Scientist: The target is the Rho-binding antiterminator of an unclassified Pseudoalteromonas: MAYMPISCEQHDQIEIYCMRHNEVSVTLHSGEQFCARAEDVGIVSGQGEWLHFSNHASVRLDQIKAISLA

The starting binder is a nanobody, numbered sequentially rather than by an antibody scheme: EVQLVESGGGLVQAGGSLRLSCAASGFTFPIIIMYWYRQAPGKEREWVAAIFSDGSTNYADSVKGRFTISRDNSKNTVYLQMNSLKPEDTAVYYCNVEADDDDGTIYHYWGQGTQVTVSS

Where does it sit?

Colleague: On strands and loops around target V44, W50 and H52, with E39 and R60 supplying charges. Every structure and binding effect here is computed rather than measured.

Scientist: Binder F52, in CDR2, rests against target V44, W50 and H52. Is F52->S likely to harm binding?

Colleague: Yes, likely very harmful. The mutant has no reliable pose, probably because serine is too small and polar to cover that patch.

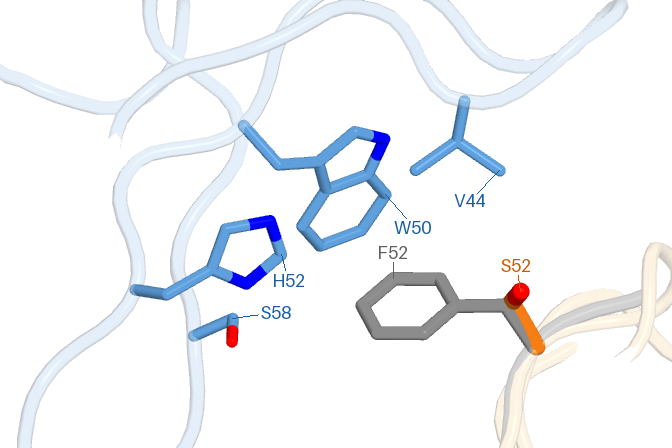
F52->S laid onto the earlier pose, with the old side chain gray, the new one orange, and target V44, W50, H52 and S58 blue. Dashes in these pictures mark polar contacts in a single prediction; the text counts only contacts that most of the models share.

Scientist: In CDR1, I33 touches target W50, and Y35 touches target A57. Is I33->Q + Y35->S predicted to bind more strongly?

Colleague: Yes, it appears to, and it becomes the baseline. Q33 only grazes target W50 and S58, S35 has no steady partner, and binder D61 loses its salt bridge to target R37. The contacts don't explain the gain, and neither substitution can be credited alone.

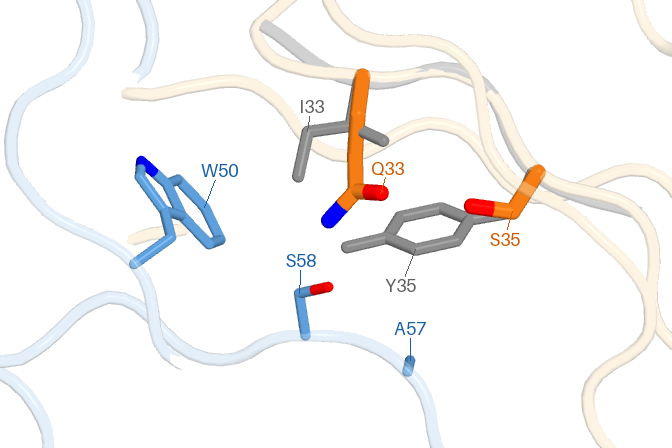
I33->Q + Y35->S beside target W50, A57 and S58.

Scientist: I106, in CDR3, lies against target R60. Is binding preserved with I106->L?

Colleague: Yes, essentially preserved in the prediction, so the baseline stays. Leucine touches target W50 and R60, and the binder's G104 backbone hydrogen-bonds to that arginine, without evident benefit.

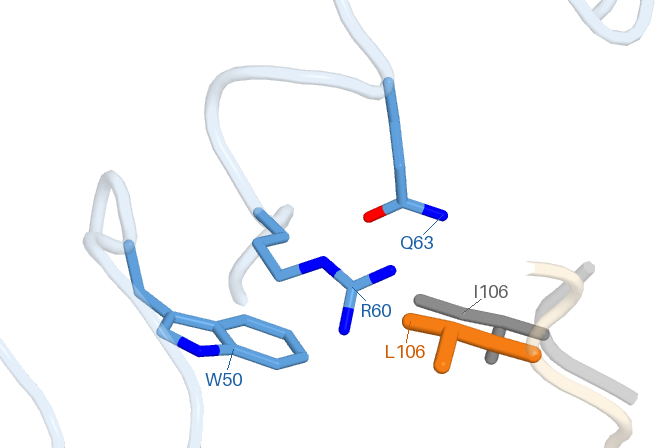
I106->L beside target W50, R60 and Q63.

Scientist: N58, in CDR2, leans on target H52 and hydrogen-bonds to it. How would you rate N58->D?

Colleague: Harmful, most likely. Aspartate hydrogen-bonds to target H52 and S58 but loses the packing on the histidine. A neutral amide may suit this spot better than a charge.

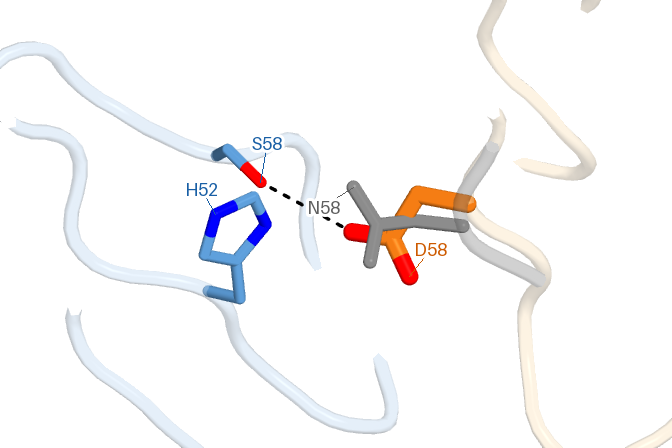
N58->D beside target H52 and S58.

Scientist: I32, in CDR1, contacts target Q47 and W50, while binder F52 covers target V44, W50 and H52. Is I32->L + F52->M likely to hurt?

Colleague: Yes, likely harmful. Leucine keeps both partners, but methionine misses target H52. Binder Q33 gains a hydrogen bond to the target backbone while binder D54 loses one. The missing ring may matter, though either substitution could be responsible.

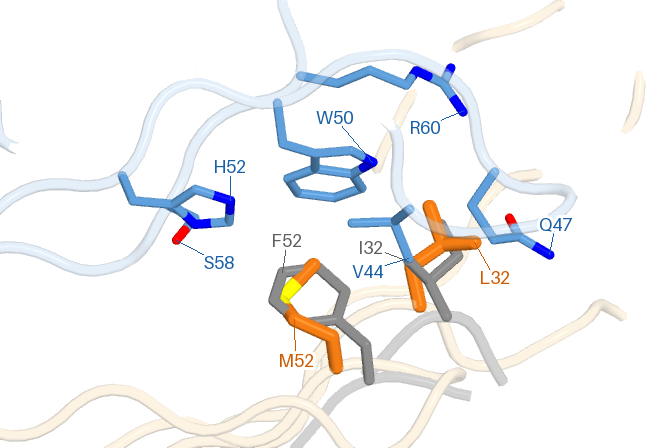
I32->L + F52->M beside target V44, Q47, W50 and H52.

Scientist: S56, in CDR2, brushes target V44, and binder N58 hydrogen-bonds to target H52. Is S56->N + N58->L predicted to bind more strongly?

Colleague: No, it is predicted to bind far more weakly. N56 still only brushes the valine. Leucine lies against the histidine but cannot hydrogen-bond, which plausibly contributes.

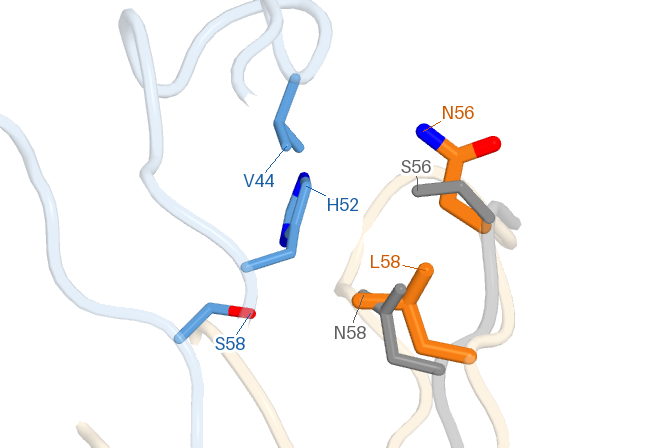
S56->N + N58->L beside target V44, H52 and S58.

Scientist: D100, in CDR3, forms a salt bridge with target R60, and binder N58 has its bond to target H52. Is binding preserved with N58->L + D100->S?

Colleague: No, predicted binding is reduced. Leucine again touches the histidine without a hydrogen bond, serine hardly reaches the arginine, and binder K64 loses its salt bridge to target E39. Any of these polar losses could matter.

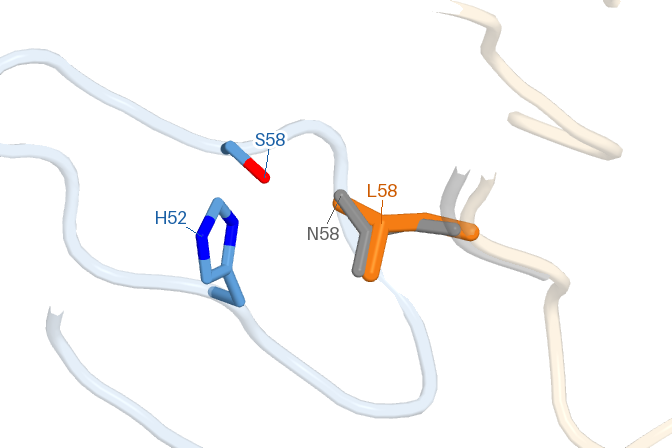
N58->L beside target H52 and S58.

Scientist: Binder S35 has no steady partner, and S53, in CDR2, skims target S45 and Q47. Rate S35->Y + S53->D.

Colleague: Very harmful, most likely, and no dependable pose emerges. The starting design accommodates Y35, so I suspect the new charge at 53, but that isn't isolated.

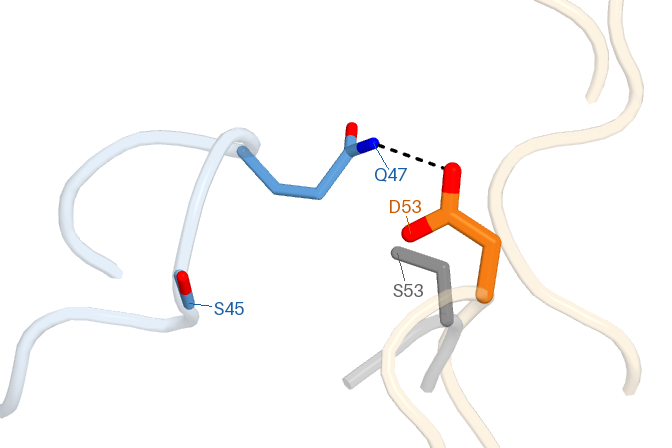
S53->D beside target S45 and Q47.

Scientist: Binder Q33 lightly touches target W50 and S58. Is Q33->W likely to be harmful?

Colleague: Yes, likely severely so. The binder can't be placed with confidence, perhaps because there is no room for an indole here.

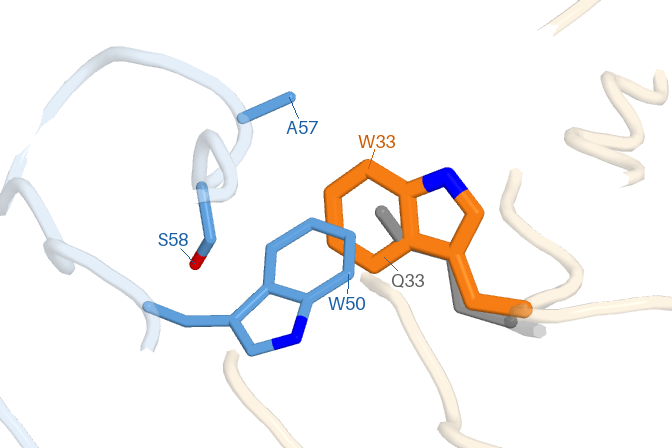
Q33->W beside target W50, A57 and S58.

Scientist: Binder I32 sits against target Q47 and W50. Is I32->Y predicted to bind more strongly?

Colleague: No, modelled binding is weaker. Tyrosine leaves target W50 and only grazes Q47, and binder I106 comes off target R60. The ring probably fits poorly, and new contacts from binder Q33 and S53 don't compensate.

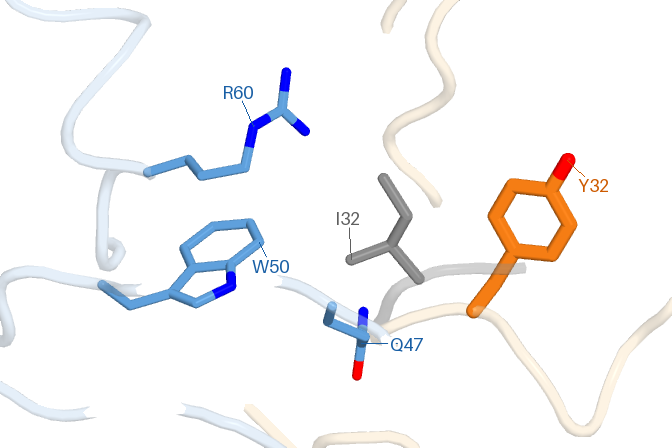
I32->Y beside target Q47, W50 and R60.

Scientist: Binder S56 makes only glancing contact with target V44. Is binding preserved with S56->D?

Colleague: No, it's expected to fall. Aspartate skims target I43 instead, and a charge may be unwelcome beside these hydrophobic residues.

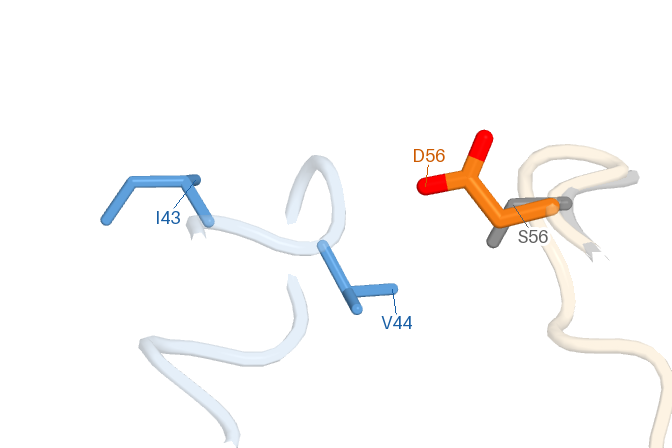
S56->D beside target I43 and V44.

Scientist: Back to binder I32, on target Q47 and W50. How does I32->F rate?

Colleague: Harmful, most likely. Like tyrosine, phenylalanine loses target W50 and scarcely meets Q47. That points to the ring's bulk as the trouble, rather than tyrosine's hydroxyl.

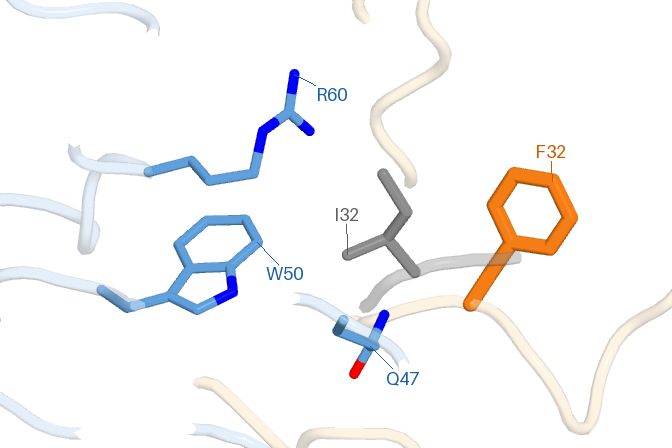
I32->F beside target Q47, W50 and R60.

Scientist: Binder S56 brushes target V44, and binder N58 bonds to target H52. Is S56->E + N58->G likely to harm binding?

Colleague: Yes, likely by a lot, with no trustworthy pose. It adds an acid at 56 and removes the amide at 58, both features of earlier setbacks, though their shares can't be separated.

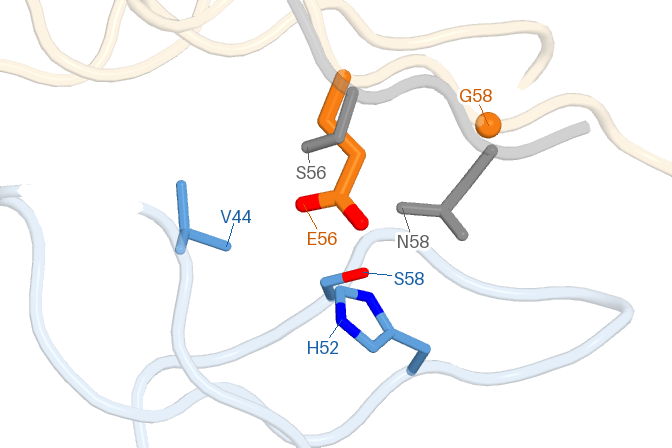
S56->E + N58->G beside target V44, H52 and S58.

Scientist: D54, in CDR2, rests on target S45 and hydrogen-bonds to its backbone. Is D54->M predicted to bind more strongly?

Colleague: No, the prediction is much weaker binding. Those contacts give way to a bond from the methionine's backbone to target Q47, and binder K64 loses target E39. The aspartate probably anchors the loop in a way methionine can't.

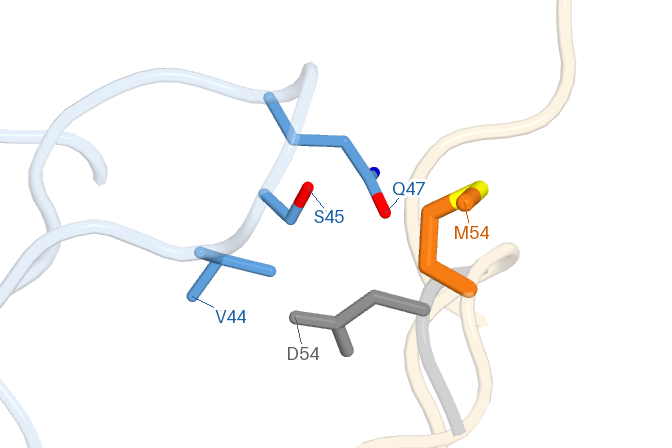
D54->M beside target V44, S45 and Q47.

Scientist: With binder I32 still against target Q47 and W50, is binding preserved in I32->V?

Colleague: Preserved and improved, by prediction, so this becomes the baseline. Valine keeps both partners, binder Q33 hydrogen-bonds to the backbone of target S58, and binder F52 now touches that serine too. A smaller branched side chain may let its neighbours settle closer.

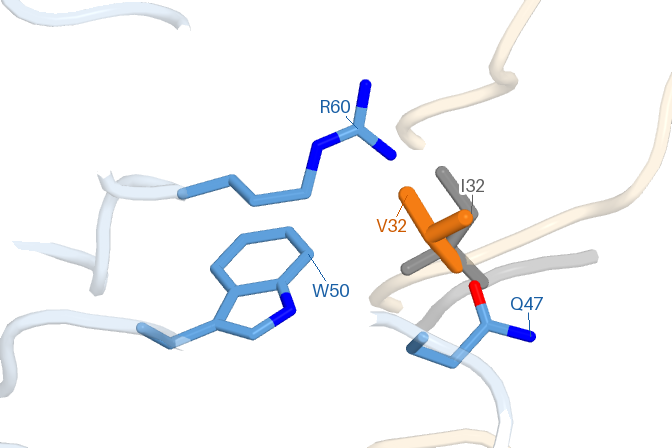
I32->V beside target Q47, W50 and R60.

Scientist: H108, in CDR3, has no lasting contact with the target. Rate H108->K.

Colleague: Beneficial, most likely, and it joins the baseline. Lysine forms a salt bridge with target E32, presumably because it is longer than histidine and more reliably charged.

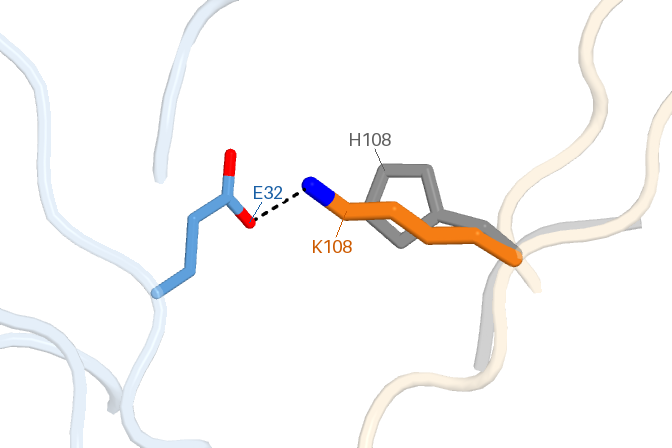
H108->K beside target E32.

Scientist: Binder I106 now contacts target R60 and Q63. Is I106->L likely to be harmful on this baseline?

Colleague: Yes, likely harmful. Leucine keeps both and adds target W50, but binder Q33 loses its hold on target W50 and S58, and binder G104 loses a backbone hydrogen bond to target Q63. A previously neutral substitution may now cost something because it disturbs contacts this baseline relies on.

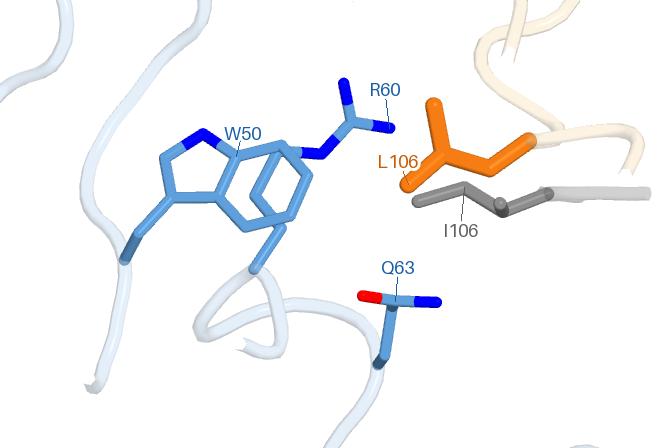
I106->L beside target W50, R60 and Q63.

Scientist: Which design comes out best?

Colleague: The one carrying I32->V + I33->Q + Y35->S + H108->K. Its interface is confidently modelled, and it is predicted to bind far better than the start: EVQLVESGGGLVQAGGSLRLSCAASGFTFPIVQMSWYRQAPGKEREWVAAIFSDGSTNYADSVKGRFTISRDNSKNTVYLQMNSLKPEDTAVYYCNVEADDDDGTIYKYWGQGTQVTVSS

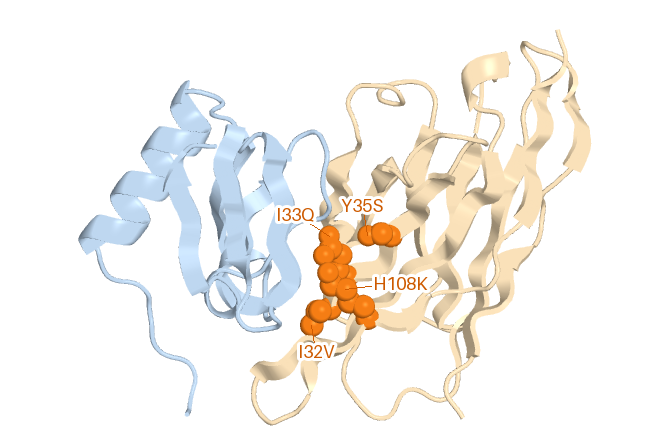
The final complex, with the target pale blue, the binder pale orange and the substituted side chains as orange spheres.

Scientist: So what does this target want from a binder?

Colleague: In CDR2, the predictions favor an aromatic F52 over target V44, W50 and H52, flanked by hydrogen bonds from binder D54 to the target's S45 backbone and from a neutral binder N58 to target H52. In CDR1, they favor a small, branched V32 against target Q47 and W50, with binder Q33 and S35 supported only as a pair.

Around that core, framework W47 covers target N55, H56 and A57, and binder I106 lies on target R60 and Q63. Binder K64, D100 and K108 offer opposite charges to target E39, R60 and E32, respectively.

The predictions disfavor aromatic rings at binder position 32, tryptophan at 33, acids at 56, 58 and possibly 53, and trading CDR2's hydrogen bonds for hydrophobic side chains.